The target is a carboxymuconolactone decarboxylase-like domain-containing protein.

Target sequence: MSGTHDPHFPDHTIDSAPPAARRTMEAMARKQGGRVPSAVARLATSPETLGGFLQASAAFESSTLDPLSREVVVMTMATRNACHICVEMHTARLVALDAAPELVTALRTPGEQPLADERLEGVRRFTLTALETAGAVGDEALQDFLSLGYTARNALEVVLGIGAYTMSTLANRMTGAPVDAVPV

Starting minibinder sequence: SEEEIKKYAKSPEQQYLQLYYLLKNAKSEEEVQKAIEIFKKLALEYGQTEEQFEKHLNTILYLVEEAKK

Predicted starting complex, target first:
């Protein structure tokens, strides 16, 4: 159920976590059938980090960028930062969105070939360009992104996704959070 | 057990994760069929149609085969 114990980043329970994390952990448990995911439980070591990530990710999930484009941003972050559990968790979201298996495979194992869908490849490239240039994407890259039907608002929403998923991918790797599988 | 799976696999995303790992680690066709039967039941109870489940299952099977390469 829970992953391996970590002496610095334990799988906190609602009772063991700093009190400031309690309401957030209770809310998460209600959504997850009485269980706090290990990634959340470990992140609760810092209620500030937990709260910041959940707020940023909720804002990203409610943004005007379409759901499939949002998952492309997240998978790009997950593979770039080598966050295995993030790749697996967001593969599950892609399947739930009925993403084509070929797209899912391409996102899980990025290579030199572009994604077949031009628009999705565009948001993937824009995400990488924003990361590589630290936001100095240049007029050409921005115009290419907009020409695919995205908006300037979407460009900033990519930044929002980068911020949220930098927090989670780095934290999950640092804490060693496992994929939450059902005990068999 | 089916009861433990039902407790933790409440969302489509969690059902995908559980089924994927069960199929990836299955050692026999019997284990594969048992996992599929359990998760088809859970998907229908969640409100998915049989067609939706089959679509997701086909994607999962594709990904399991890709993982074996």
């Amino acid at each position: 159920m829970s992953g391996t114990h970590d002496p610095h980043f334990p799988d906190h329970t609602i009772d063991s976590a700093p009190p400031a994390a309690r309401r957030t952990m209770e809310a998460m448990a209600r959504k997850q059938g009485g269980r706090v995911p290990s990634a959340v439980a470990r992140l609760a070591t810092s209620p500030e980090t937990l709260g910041g990530f959940l707020q940023a990710s909720a804002a990203f999930e409610s943004s005007t960028l379409d759901p499939l484009s949002r998952e492309v941003v997240v998978m790009t972050m997950a593979t770039r930062n080598a966050c295995h559990i993030c790749v697996e968790m967001h593969t599950a979201r892609l399947v739930a969105l009925d993403a084509a298996p070929e797209l899912v495979t391409a996102l899980r194992t990025p290579g030199e070939q572009p994604l077949a869908d031009e628009r999705l490849e565009g948001v993937r490239r824009f995400t990488l360009t924003a990361l590589e240039t630290a936001g100095a994407v240049g007029d050409e890259a921005l115009q290419d992104f907009l020409s695919l039907g995205y908006t300037a608002r979407n460009a900033l929403e990519v930044v929002l996704g980068i911020g949220a998923y930098t927090m989670s991918t780095l934290a999950n790797r640092m804490t060693g959070a496992p994929v939450d599988a059902v005990p068999v | 057990s089916e009861e433990e799976i039902k407790k933790y696999a409440k969302s489509p995303e969690q059902q995908y994760l559980q089924l994927y790992y069960l199929l990836k680690n299955a050692k026999s066709e019997e284990e594969v069929q048992k996992a599929i039967e359990i998760f088809k039941k859970l998907a229908l109870e969640y409100g998915q149609t049989e067609e939706q489940f089959e679509k997701h299952l086909n994607t999962i099977l594709y990904l399991v085969e890709e993982a074996k390469k």

Every structure and binding outcome here was computed, and none was measured.

## Round 1: Position 56

The H56R binder was predicted to bind more tightly. On binder helix 4, H56 had touched target V95 and hydrogen-bonded to D98. Arginine kept V95, reached A96 and its backbone, and formed a salt bridge with D98. Its long, positive side chain probably suited this acidic spot, and H56R was carried forward.

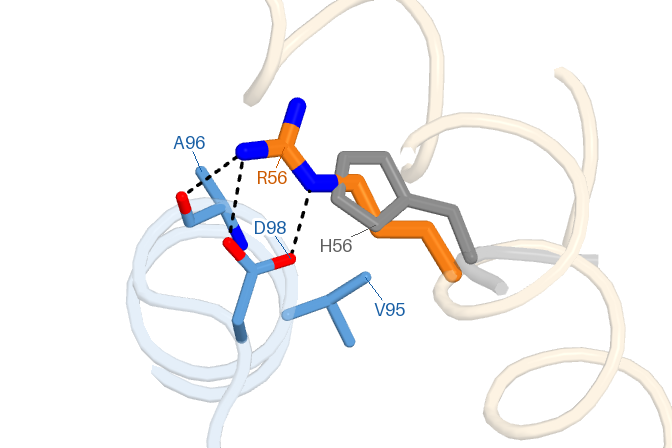
H56R beside target V95, A96 and D98, with the old side chain gray, the new one orange and target residues blue. The close-ups each come from a single predicted structure, whose polar contacts are dashed; a bond that most other predictions lack is treated as absent in the text.

## Round 2: Positions 16 and 56

When Y16R + R56L was applied, binding was expected to weaken. On binder helix 2, R16 added hydrogen bonds to the backbone of target V95 and A96, but L56 lost the salt bridge and only grazed D98. The binder shifted, losing touch with target R35 and R93. Either mutation could have been responsible, and neither was kept.

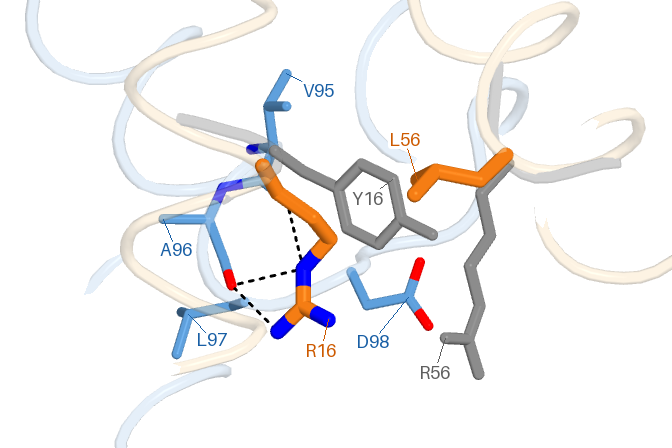
Y16R + R56L near target V95, A96 and D98, with the old binder overlaid on the new pose.

## Round 3: Positions 25 and 51

In the computational screen, N25H + E51K was predicted to strengthen binding. Neither position, on binder helices 2 and 4, touched the target consistently before or after, so contacts did not explain the gain. Both mutations were kept.

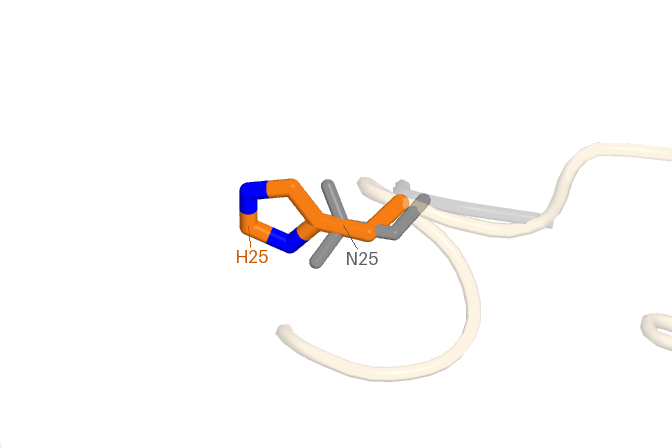
N25H, with no target residue close enough to draw.

## Round 4: Position 59

Engineered into the best design so far, T59Q greatly loosened predicted binding. Both side chains met target P101, but the binder shifted and lost contacts with target R35 and R93. The longer glutamine may have fitted poorly where compact threonine had sat, so T59 stayed.

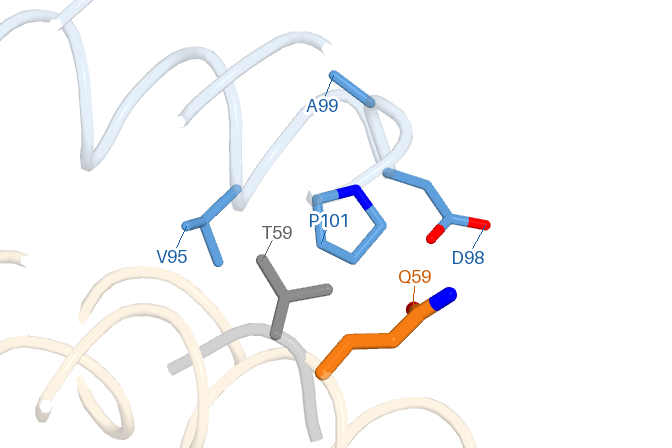
T59Q near target V95, D98, A99 and P101.

## Round 5: Positions 55 and 56

The complex with the K55R + R56M variant was modelled as less tight than with the best design so far. R55 gained a salt bridge to target D98, while M56 kept only V95, giving up A96 and D98. A neighboring charge apparently could not replace everything R56 did, though the mutations were not separated. Both were dropped.

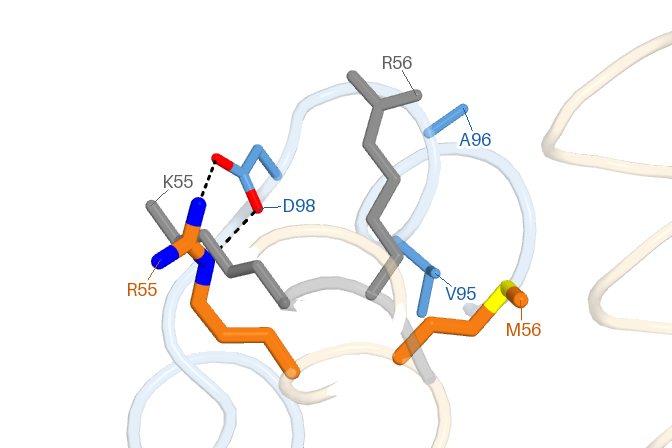
K55R + R56M beside target V95, A96 and D98.

## Round 6: Position 56

R56D left the binder's predicted hold far looser, and no reliable binding arrangement emerged. Aspartate likely replaced the attraction to target D98 with repulsion and was too short to reach the A96 backbone. R56 remained.

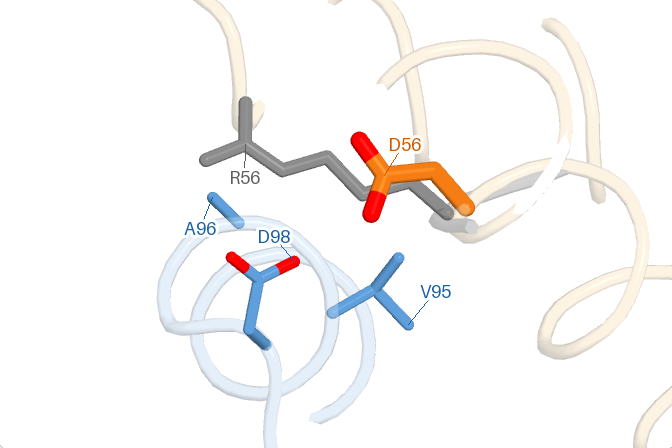
R56D with target V95, A96 and D98.

## Round 7: Position 60

With I60E, the binder was predicted to bind far more loosely. I60, on helix 4, had rested against target V95, and the variant could not be placed with confidence. Pressing a charge against that nonpolar side chain was probably costly, and isoleucine stayed.

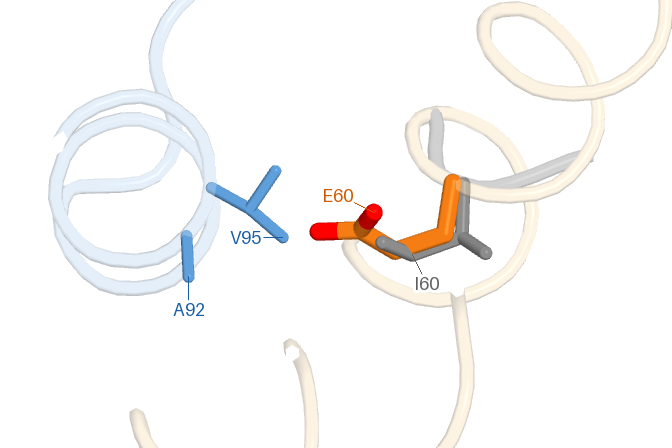
I60E near target A92 and V95, with the variant overlaid on the earlier pose.

## Round 8: Positions 13 and 21

With E13M + Y21F applied, predicted binding persisted about unchanged. On binder helix 2, M13 still touched target A92 and R93 but lost the salt bridge to R93. F21 retained tyrosine's contacts with target E88 and V179. Neither the bridge nor the hydroxyl seemed essential here, but the pair was not adopted.

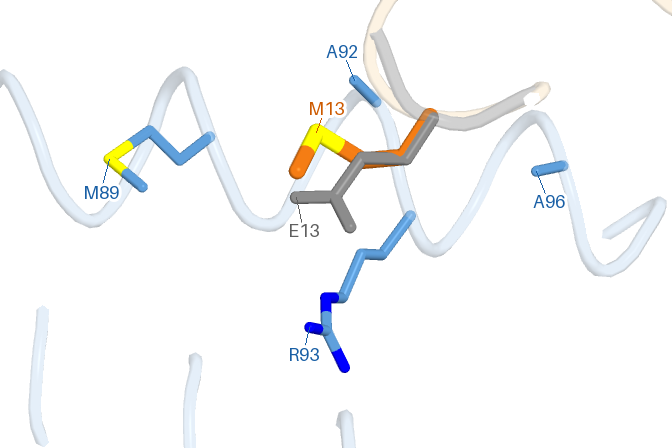
E13M near target M89, A92, R93 and A96.

## Round 9: Position 20

The screen predicted stronger binding for Y20L. Tyrosine had only brushed target E88 and R108, whereas leucine settled against T91. Binder K24 also gained a salt bridge with target E88, although it came near the like-charged R108. The smaller hydrophobic side chain may have let helix 2 sit more snugly, and Y20L was carried forward.

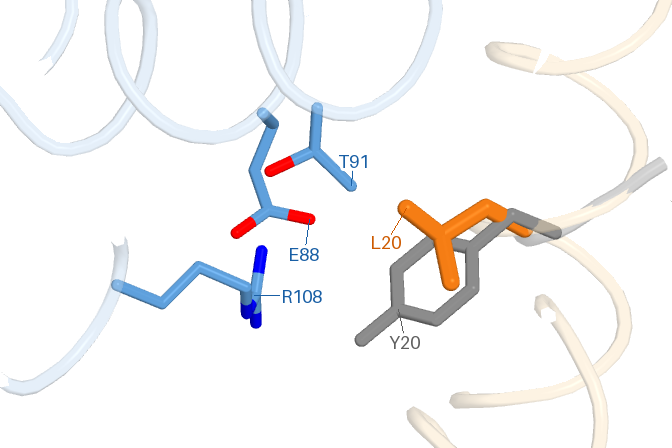
Y20L among target E88, T91 and R108.

## Round 10: Positions 18 and 21

Built into the best design so far, Q18R + Y21K loosened modelled binding. Q18 had hydrogen-bonded to the backbone of target D180 and V182 and touched A181 and V182, while R18 made no lasting contact. K21 traded tyrosine's contact with A181 for a salt bridge to D180. The new bridge apparently did not repay the lost fit along this loop, and the pair was discarded.

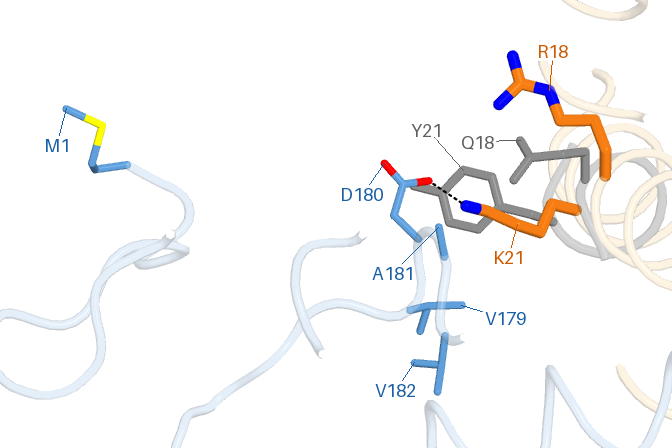
Q18R + Y21K along target V179, D180, A181 and V182.

## Round 11: Positions 4 and 20

The E4M + L20T variant formed a weaker predicted complex. On binder helix 1, E4 had merely skimmed target V182 and P183, and methionine found no stable partner. T20 lost leucine's contact with target T91, while binder L17 lost M89 and V179. Threonine may have been too short or polar, though E4M could have contributed. Neither was kept.

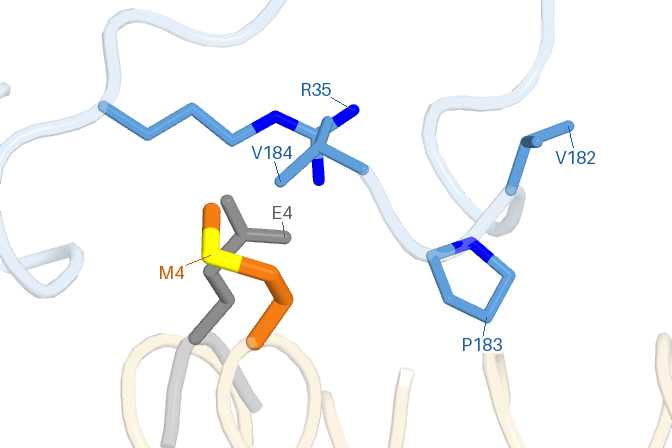
E4M near target R35, V182, P183 and V184.

## Round 12: Position 66

E66P left the predicted hold about as it was. Glutamate had made only glancing contact with target T105, and proline made no consistent contact. Proline often disrupts helices, but this close to the end of the binder there was probably little to lose. E66 stayed.

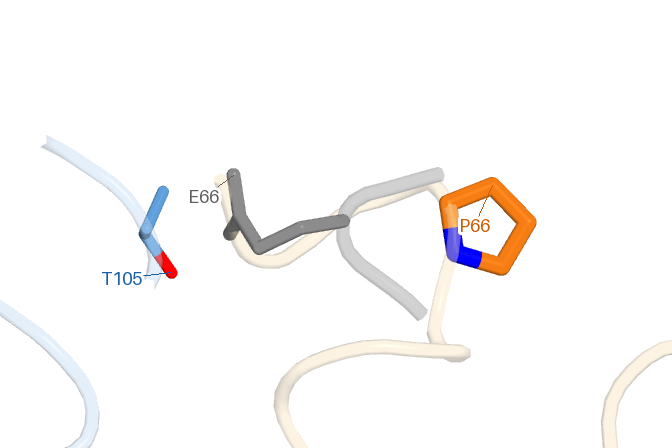
E66P near target T105.

## Round 13: Positions 13 and 16

The E13R + Y16R binder was predicted to bind much more loosely, with no dependable placement on the target. Previously, E13 had formed a salt bridge with target R93, and Y16 had leaned on V95. R13 may have repelled R93, while R16 put a charge by a nonpolar patch. Their effects could not be separated, and both were dropped.

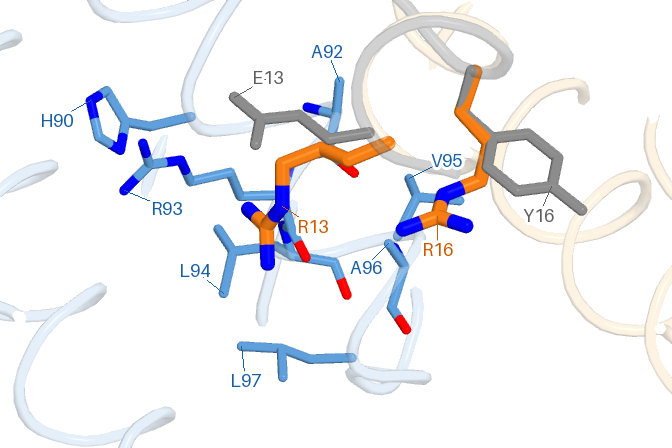
E13R + Y16R near target A92, R93, V95 and A96, with the variant overlaid on the earlier pose.

## Round 14: Position 56

When R56H was applied, binding was expected to stay about the same. Histidine touched target V95 and A96 and hydrogen-bonded to both D98 and the V95 backbone. That resembled arginine's network more closely than the original H56 had, perhaps explaining why the round 1 difference did not recur. The salt bridge itself thus seemed optional, though R56 was retained.

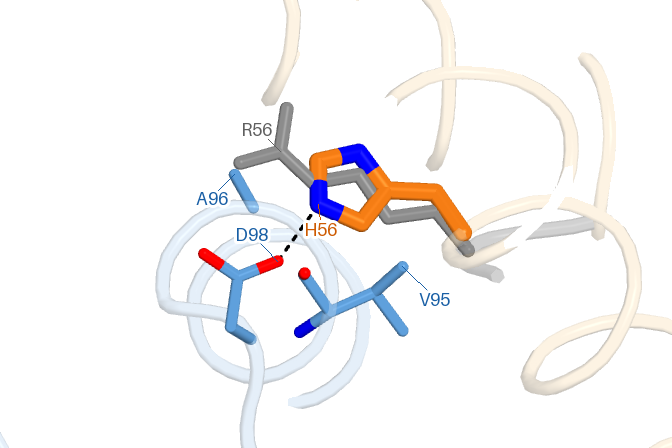
R56H beside target V95, A96 and D98.

## Round 15: Positions 4 and 62

In the screen, E4R + Y62F was predicted to weaken binding sharply. R4 lost glutamate's faint contact with target V182 and P183. Y62, on binder helix 4, had touched target P101, but F62 lay against M89, D180 and A181 because the whole binder sat differently. The contacts did not reveal which mutation caused the move, and neither was kept.

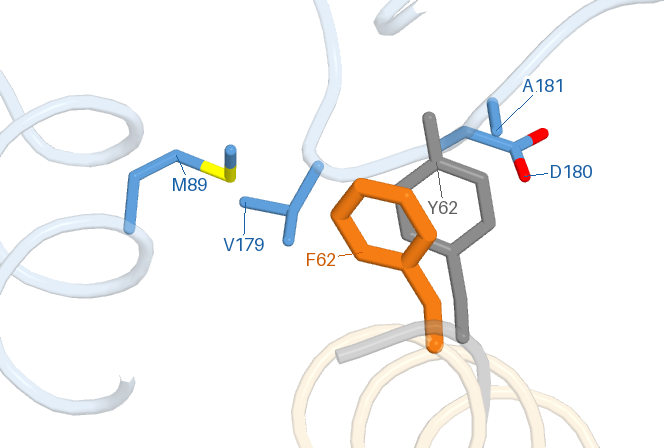
Y62F near target M89, V179, D180 and A181, with the old binder overlaid on the new pose.

## Round 16: Positions 12 and 13

Introduced into the best design so far, P12S + E13D roughly preserved predicted binding. Serine, like proline, just grazed target A96, and D13 maintained the salt bridge with target R93. The shorter acid appeared to serve equally well, but the pair was not carried forward.

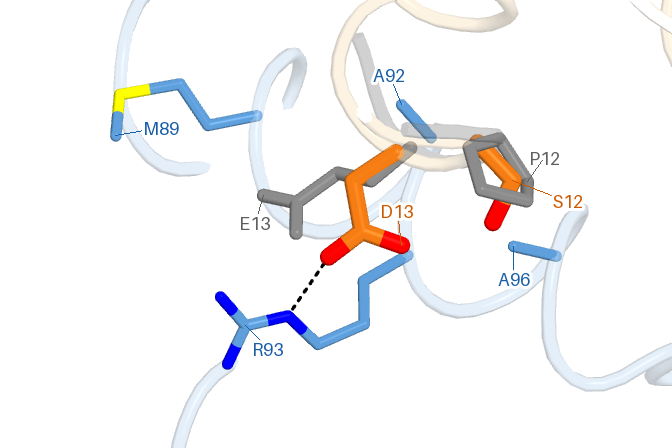
P12S + E13D near target A92, R93 and A96.

## Round 17: Positions 16 and 42

The complex with the Y16F + L42I variant was predicted to be tighter. F16 touched target V95 just as tyrosine had, and position 42, on binder helix 3, had no regular target contact in either form. Removing a hydroxyl may have suited the nonpolar patch, but the contacts did not explain the gain or assign it to one mutation. Both were kept.

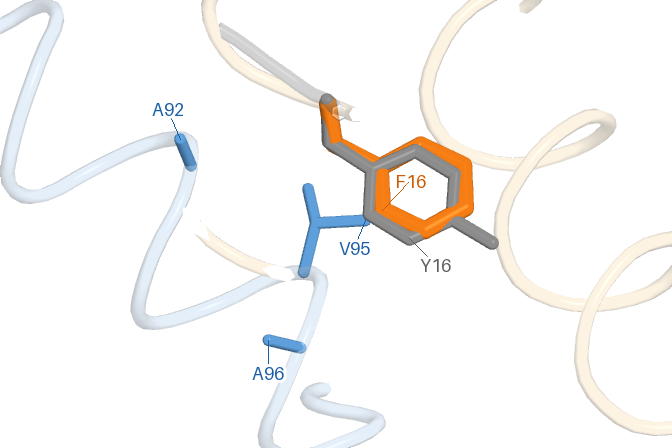
Y16F beside target A92, V95 and A96.

## What this target wants

The best design overall carried Y16F + Y20L + N25H + L42I + E51K + H56R. It was predicted to bind far better than the start, with a confidently modelled interface.

Final sequence: SEEEIKKYAKSPEQQFLQLLYLLKHAKSEEEVQKAIEIFKKIALEYGQTEKQFEKRLNTILYLVEEAKK

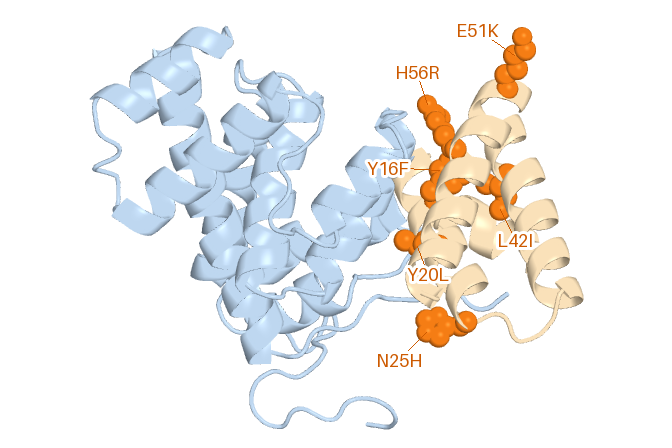
The final complex, with the target pale blue, the binder pale orange and the changed side chains as orange spheres.

The predictions favored a nonpolar center: binder F16 and I60 against target V95, and L20 against T91, with L17 alongside at M89, A92 and V179. Compact T59 suited target P101, which binder Y62 also touched. Along the target's C-terminal loop, the favored design kept Q18 hydrogen-bonding to the backbone, flanked by binder I5, Y8 and Y21.

At binder position 56, the predictions favored a side chain able to hydrogen-bond with both target D98 and the nearby backbone, meaning arginine or, in the later design, histidine. Position 13, facing target R93, tolerated either acid or methionine.

The clearest things to avoid were acids at 56 or 60 and glutamine at 59. Variants with arginine at 13, 16 or 18, a nonpolar residue at 56, or E4R + Y62F also had weaker predicted binding, though those mutations were only tried in pairs.